# Design review: a minibinder for a phage gp6-like head-tail connector protein

The target was a phage gp6-like head-tail connector protein from Neisseriales, possibly a single domain of it: MPAVVTQRSAAAVLTLGEIKQQCRIDPDITDEDVLLAQIERAAVKSAEARIGGPVLDAVCTDTLDAWPSLPWLHLGIAGAREVTGVTVRQAGQRQPVALSAFHVAADGRLLCLKPRNGWPPVDREPGAIEISYLAGFGASPDAVPDDLRQWLRFRVATLYAYREEISSGNAVELPGCVVDSLISHYRPDGVAL

The starting design was a 63-residue minibinder: GLSVDEVKNLDLSDVSYVEYLDIFNGIVEVLFRANGKQYFVDFHKSDEDKAEELAEELNSKIR

Co-folded model of the target and the binder:
């Protein structure tokens, strides 16, 4: 079942100051600020794959062709905190479903959606159901857990240290780091990615 | 991360997900979980054919 981030935060998780400290760059040197920002974005992308969801709060959408036969379903992106909308195709039109038709409960880092009085009727067609929700640790970098922040610091340093080898076009093996598995516990089994 | 040869030595009977990531400036990453443990292999973009082959092989093992 497709689950996608439809609106991402533009905010950095690590500041340029934090990145420069980690990479041992004089804070007054600004020559590489664009490169460092790109490295931060790459590190966050790598973290999001490892945790199965966005780091900072994002709008996510799951698209289903039909309701499951079971009287519950898990949303596909980890860190989901709040269902914000449900729409279904019915009678040739996409119509909202009142959120009061559902009960929402956490199951670890996944949200579970349950109908209160059976699943709403829906036309048989691809993409008939859309579920919109908020996922992430919070809107602010301050909400990001310390272990994830530490992983990001190490990842940034690794990408920075090997920046010349990467740009040369030759084969590159990036070394493993001591924290390779530090954040793998955030990704639940059964994420629909 | 692992080398491709080290991946060949893993128990791949229970692969739960495979991610193919185009990351920073010519790095491609294959991230996967096998038998409850997360692994990854990084490739330079010039070796992306090898990355695609590894990802296809790992995806063929997902239940």
């Amino acid at each position: 079942m497709p689950a996608v981030v439809t609106q991402r935060s533009a905010a950095a998780v690590l500041t340029l100051g934090e990145i420069k400290q980690q990479c041992r760059i004089d804070p007054d040197i600004t020559d590489e600020d664009v490169l460092l920002a790109q490295i931060e974005r790459a590190a966050v992308k790598s973290a999001e794959a490892r945790i199965g969801g966005p780091v900072l709060d994002a709008v996510c959408t799951d698209t289903l062709d039909a309701w499951p036969s079971l009287p519950w379903l898990h949303l596909g992106i980890a860190g989901a905190r709040e269902v914000t909308g449900v729409t279904v195709r019915q009678a040739g039109q996409r119509q909202p479903v009142a959120l009061s038709a559902f009960h929402v409960a956490a199951d670890g880092r996944l949200l579970c959606l349950k109908p209160r009085n059976g699943w709403p009727p829906v036309d048989r067609e691809p993409g008939a159901i859309e579920i919109s929700y908020l996922a992430g640790f919070g809107a602010s970098p301050d909400a990001v857990p310390d272990d994830l922040r530490q992983w990001l610091r190490f990842r940034v340093a690794t990408l920075y240290a090997y920046r010349e080898e990467i740009s040369s076009g030759n084969a590159v093996e990036l070394p493993g780091c001591v924290v390779d598995s530090l954040i793998s516990h955030y990704r639940p089994d059964g994420v629909a990615l | 991360g692992l080398s491709v040869d080290e991946v060949k030595n893993l128990d791949l009977s229970d692969v739960s997900y495979v991610e193919y990531l185009d990351i920073f400036n010519g790095i491609v990453e294959v991230l996967f979980r096998a038998n409850g443990k997360q692994y990854f292999v990084d490739f330079h973009k010039s070796d992306e054919d090898k990355a695609e082959e590894l990802a296809e092989e790992l995806n063929s093992k997902i239940r």

The site combined a helical surface, including target A42, A49, R50 and R155, with a loop stretch from A171 to C177 and the nearby D180, R187 and D189. The binder met it with three strands, a loop and its N-terminus. All structures and binding effects here are model predictions, and experiments could show something different. Each round started from the best design so far and was compared with it.

## The N-terminus and the strand face

In round 1, the G1->H variant's predicted affinity for the target decreased, and the substitution was dropped. The backbone of binder G1 had hydrogen-bonded to target D180, but the variant could not be placed reliably. Glycine's flexibility and lack of a side chain may have suited this spot.

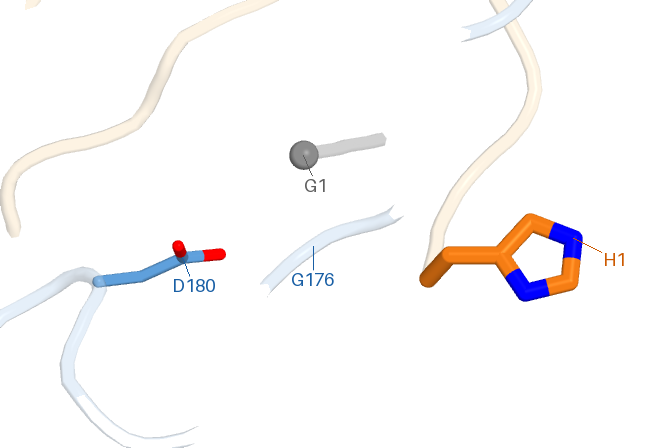
G1->H laid onto the earlier pose near target G176 and D180, with the old residue gray, the new one orange and the target blue. In every panel, a dashed line is a polar contact in that particular model; the text goes by what most predictions agree on, which may be fewer bonds.

Think of round 2's D42->F as a predicted downgrade to binding. Binder D42 had formed a salt bridge with target R155 and rested against L174. The variant had no dependable binding mode and was discarded, plausibly because phenylalanine offered the arginine no countercharge.

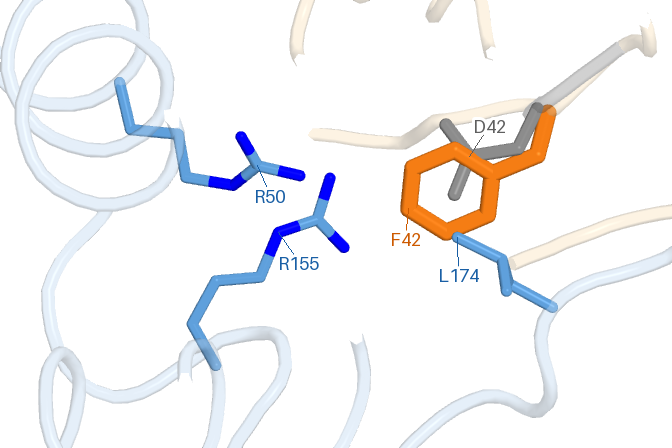
D42->F overlaid on the earlier pose, with target R50, R155 and L174.

The L31->I variant of round 3 probably bound less strongly, by the model's estimate. Binder L31 had lain against target A49 and R50, while the isoleucine version's position was uncertain. Both side chains are hydrophobic and equal in size, so branching nearer the backbone may have spoiled the fit. Leucine stayed.

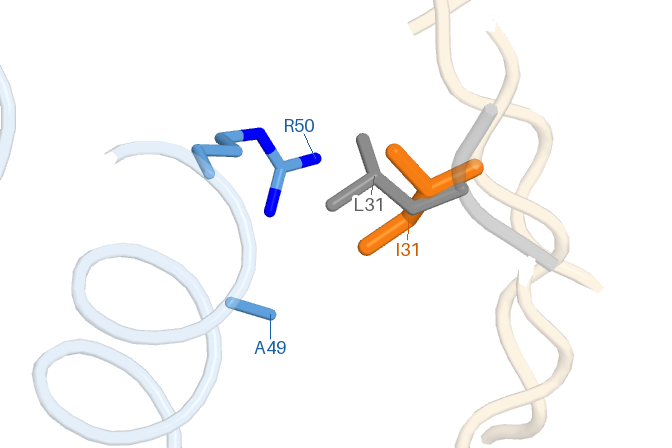
L31->I beside target A49 and R50.

Round 4 brought binder Q38->R, which was predicted to hurt binding. The glutamine had hydrogen-bonded to the backbone of target R50 and leaned on R50 and S184. No trustworthy complex emerged with arginine, whose length and positive charge may have been awkward beside target R50. It was not kept.

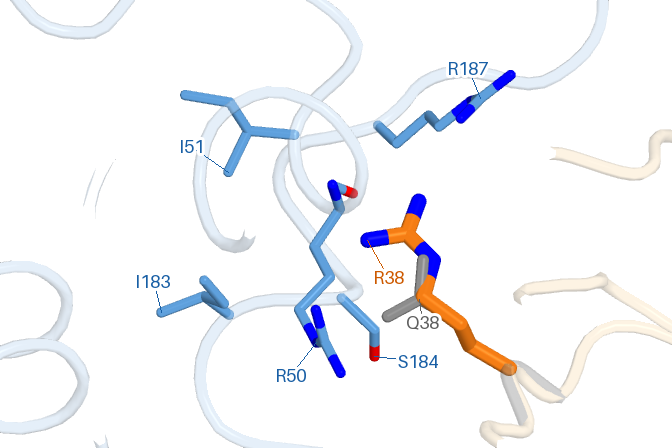
Binder Q38->R overlaid on the earlier pose, with target R50, I51, I183, S184 and R187.

## Around target I166

In round 5, the I27->W variant's computed affinity was roughly maintained. Binder I27 had touched target I166 and L174. Tryptophan kept L174, reached V172 and hydrogen-bonded to the backbone of Y162, while binder N25 gained a hydrogen bond to the backbone of target R163. However, binder F24 lost target I166 and binder H44 lost target G169. Gains and losses seemed to cancel, and isoleucine remained.

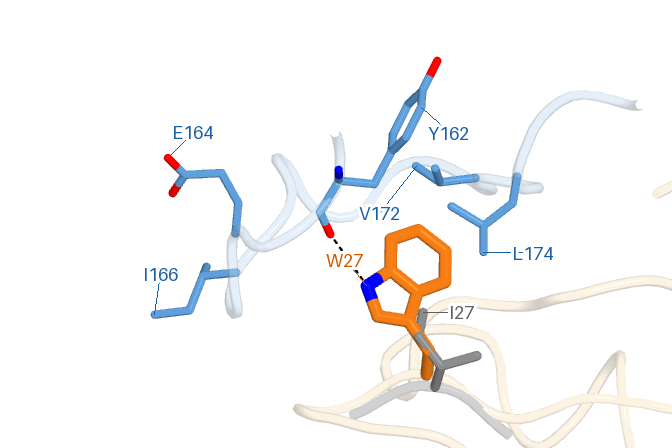
I27->W among target Y162, E164, I166, V172 and L174.

Think of round 6's pair, N25->I and H44->P, as a large upgrade to predicted binding. In the binder loop, N25 had touched target I166, whereas I25 settled against target Q38, A42 and L159. Binder F24 shifted off target L35, I39 and A42 toward R41 and K45, and binder I23 met target A42. On the third strand, H44 had contacted target G169, N170 and A171 and hydrogen-bonded to the N170 backbone; proline kept only A171.

A hydrophobic side chain on the largely nonpolar helical patch was a plausible source of the gain, though neither substitution was tested alone. Both were carried forward.

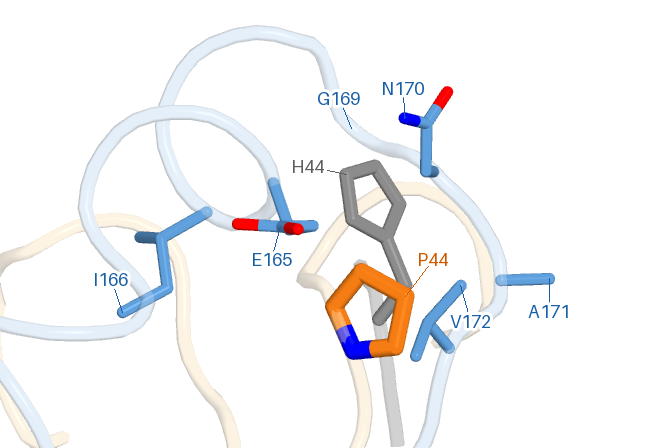
H44->P with target E165, I166, G169, N170, A171 and V172.

## Near target D180 and R187

Round 7's F40->H variant was predicted to bind less strongly. Binder F40 had rested on target R50 and D180, and histidine hydrogen-bonded to both. Binder L21 also reached target K45, but the hydrogen bonds from binder G1 to target D180 and from binder Q38 to the target R50 backbone disappeared. The new polar contacts apparently did not make up for those they displaced, so phenylalanine stayed.

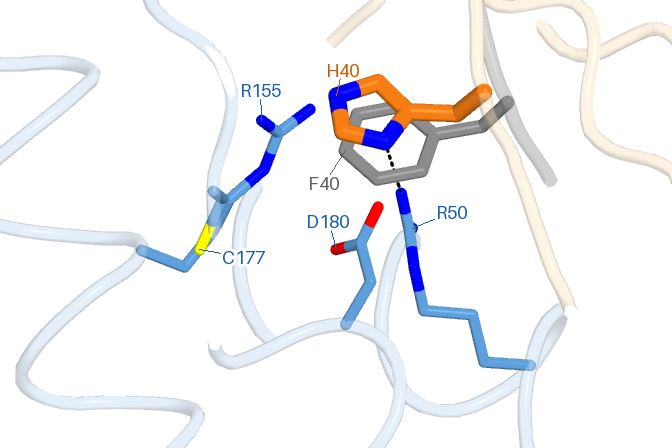
F40->H with target R50, R155, C177 and D180.

Next came E19->W in round 8, and it hurt modelled binding badly. Binder E19, on the first strand, had lain against target R187 and formed a salt bridge with it. The variant found no reliable placement and was dropped, suggesting that a large aromatic surface could not replace the negative charge.

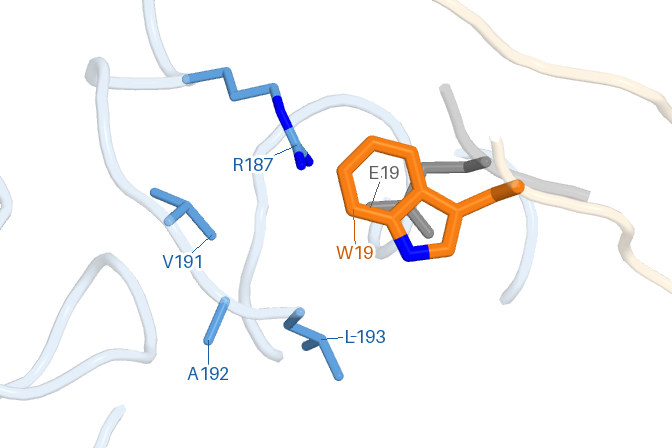
E19->W near target R187, V191, A192 and L193.

In round 9, the G1->A variant's expected affinity decreased. The backbone hydrogen bond to target D180 gave way to glancing contact with target L174, G176 and D180, although binder E19 gained a hydrogen bond to the backbone of target L193. Even a methyl group seemed to unsettle the terminus, and glycine was retained.

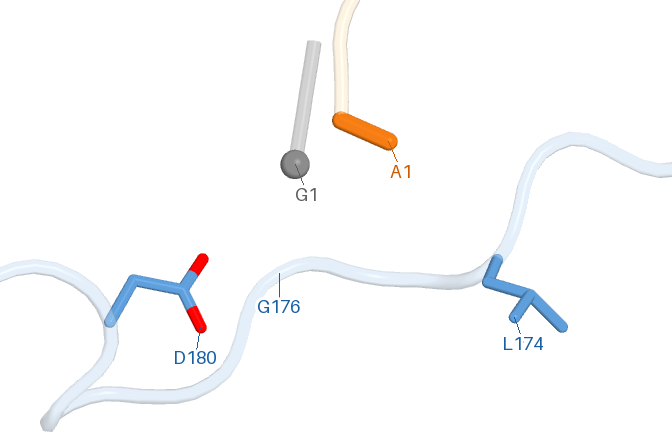
G1->A beside target L174, G176 and D180.

## The third strand and its neighbors

Think of Y39->E, in round 10, as a computed upgrade to binding. Neither tyrosine nor glutamate at this third-strand position made lasting contact with the target. The only gain was binder I27 touching target L174, so the contacts did little to explain the result. E39 joined the best design so far.

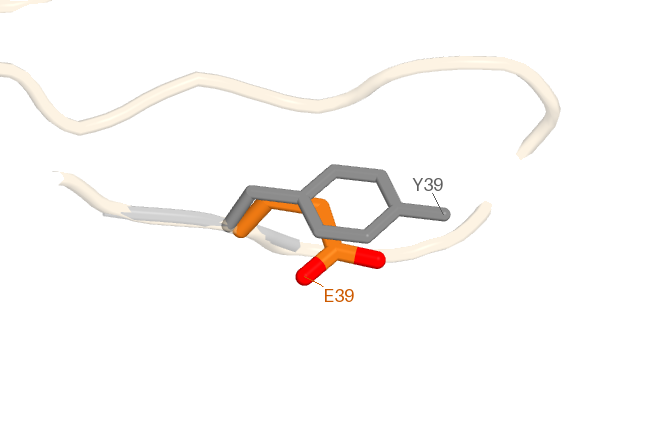
Y39->E, with no target residue close enough to be drawn.

The round 11 variant, G1->Y with D42->I, probably bound far less strongly, according to the prediction. Binder Y1 kept the backbone hydrogen bond to target D180, lay against E173 and L174, and hydrogen-bonded to the backbone of V172, E173 and L174. Binder I42 still touched target L174 but had no salt bridge to R155, and binder I27 lost target L174. The missing charge was a likely culprit, consistent with round 2, but the two effects could not be separated. Both substitutions were discarded.

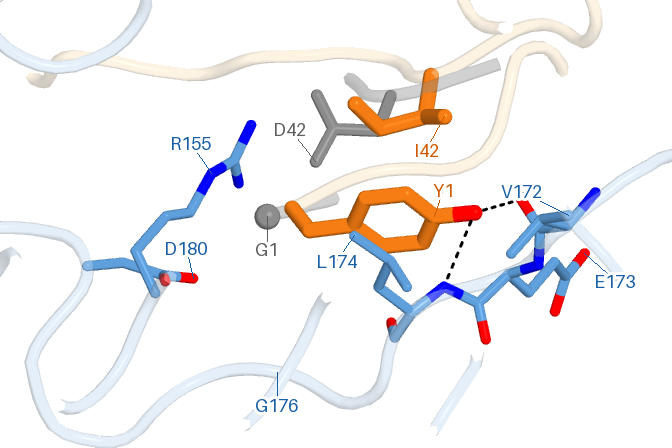
G1->Y and D42->I with target R155, V172, E173, L174, G176 and D180.

Round 12 combined E29->A and D47->F, which sharply hurt predicted binding. Binder E29 had formed salt bridges with target R50 and R155 and a hydrogen bond with target S46, while binder D47 had touched target A171. The variant could not be positioned with any certainty and was dropped. Removing an acid shared by the arginines seemed the likelier cause, though D47->F may have contributed.

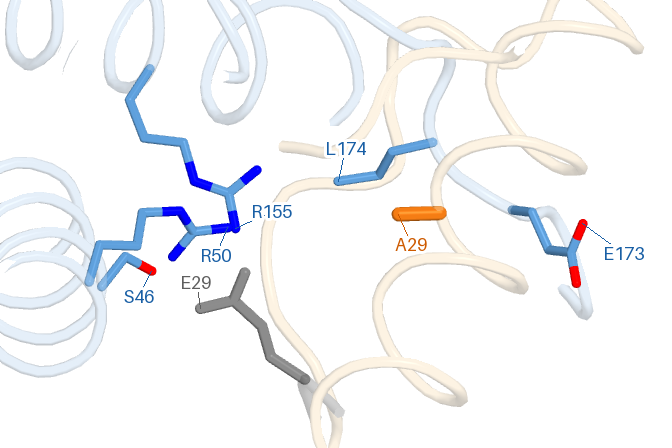
E29->A overlaid on the earlier pose, with target S46, R50, R155, E173 and L174.

## The binder loop and the strand ends

In round 13, the I23->L variant's predicted affinity increased greatly. Binder I23 had touched target A42 and K45, and leucine kept only K45. Farther away, binder G1 gained backbone-to-backbone hydrogen bonds with target P175 and G176, and binder V4 met target E173. Binder I27 lost target L174, binder P44 lost target A171, and binder S46 lost a hydrogen bond to the target G169 backbone. The benefit may have come from a small resettling that seated the N-terminus against the target loop. L23 was carried forward.

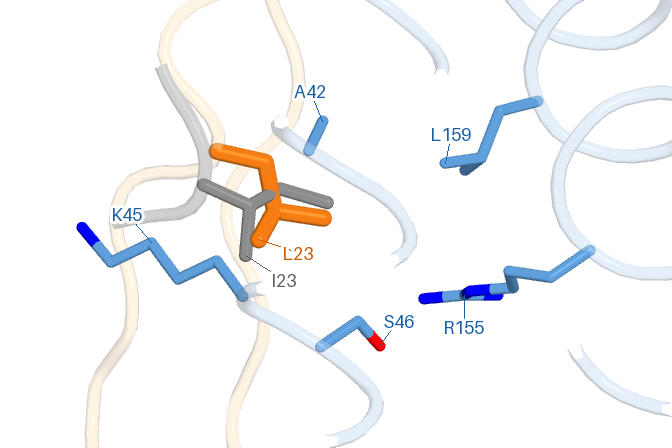
I23->L with target A42, K45, S46, R155 and L159.

Think of round 14's E19->K and P44->V together as a downgrade to modelled binding. Binder K19 hydrogen-bonded to the backbone of target L193, but put a positive charge beside target R187 where the salt bridge had been. Binder V44 touched target I166, as proline had. The contacts just gained by binder G1 and V4 vanished, and binder S46 regained its bond to target G169. Charge repulsion may have played a part, but either substitution could have been responsible, and neither was kept.

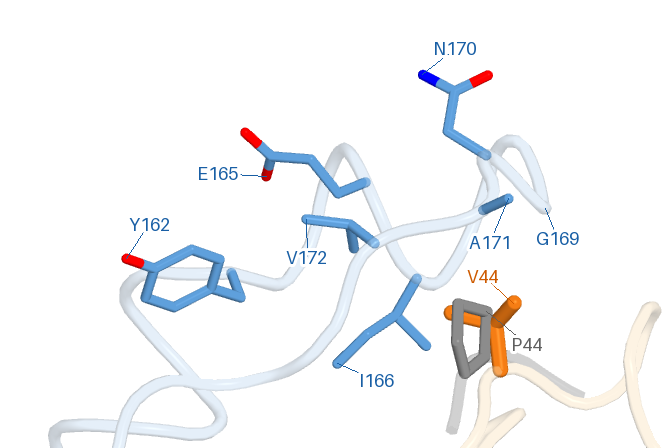
P44->V with target Y162, E165, I166, G169, N170, A171 and V172.

With P44->V alone, in round 15, the binder was expected to bind far less strongly. Proline had rested on target I166, while this variant lacked a dependable binding mode. Proline's ring may have held the end of the third strand in a useful shape, and it stayed. The contacts did not explain why valine fared less badly alongside K19.

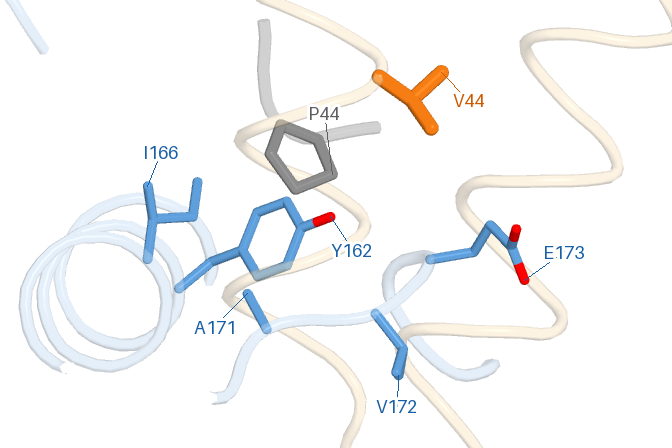
P44->V overlaid on the earlier pose, with target Y162, I166, A171, V172 and E173.

Round 16 tried I25->V, which hurt computed binding. Binder I25 had contacted target Q38, I39, A42, L159 and R163, with a hydrogen bond from its backbone to R163. Valine reached only target Q38, I39 and A42, and binder F24 lost target R41 and A42. The shorter side chain seemed unable to span the patch, so isoleucine was retained.

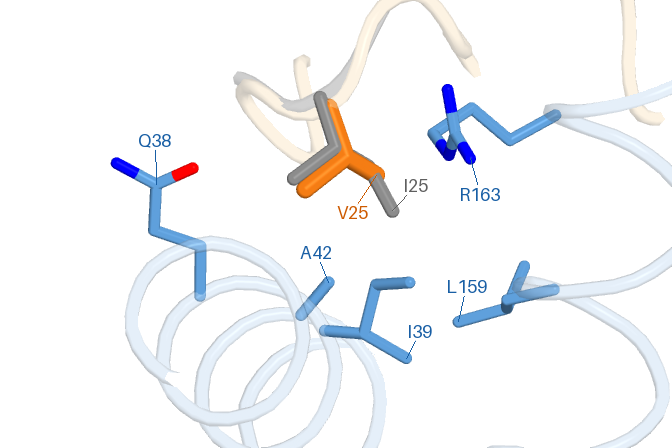
I25->V with target Q38, I39, A42, L159 and R163.

## The whole interface

The best design overall came from round 13 and carried I23->L, N25->I, Y39->E and H44->P. It was predicted to bind far better than the start, with a confidently modelled interface.

Its sequence was: GLSVDEVKNLDLSDVSYVEYLDLFIGIVEVLFRANGKQEFVDFPKSDEDKAEELAEELNSKIR

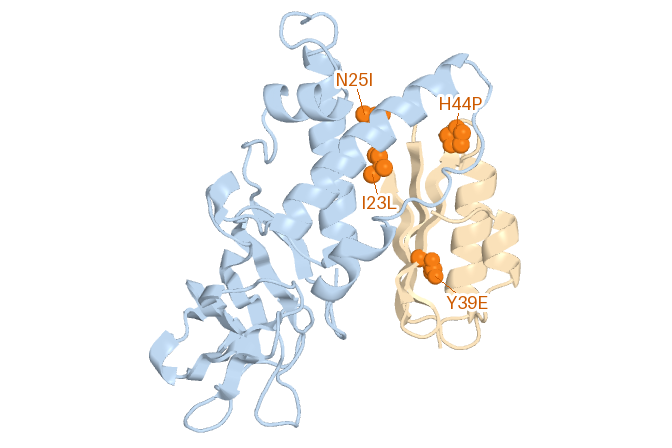
The final complex, with the target pale blue, the binder pale orange and the side chains that differ from the start as orange spheres.

The predictions favored acidic side chains facing the target's arginines: binder E29 at R50 and R155, D42 at R155, and E19 at R187. Every variant that removed one fared worse, although E29 was only changed in a pair. They also favored well-fitted hydrophobic residues: binder I25 spanning target A42 and L159, L23 on target K45, L31 on target A49 and R50, and F40 on target R50 and D180.

Elsewhere in the binder, the model preferred glycine at 1 against the target loop, glutamine at 38 for the target R50 backbone, proline at 44 and, for unclear reasons, glutamate at 39. Position 27 tolerated tryptophan without benefit. The predictions argued against adding positive charge near the target's arginines, shortening I25, putting a side chain at position 1, or accepting new hydrogen bonds at the expense of established ones.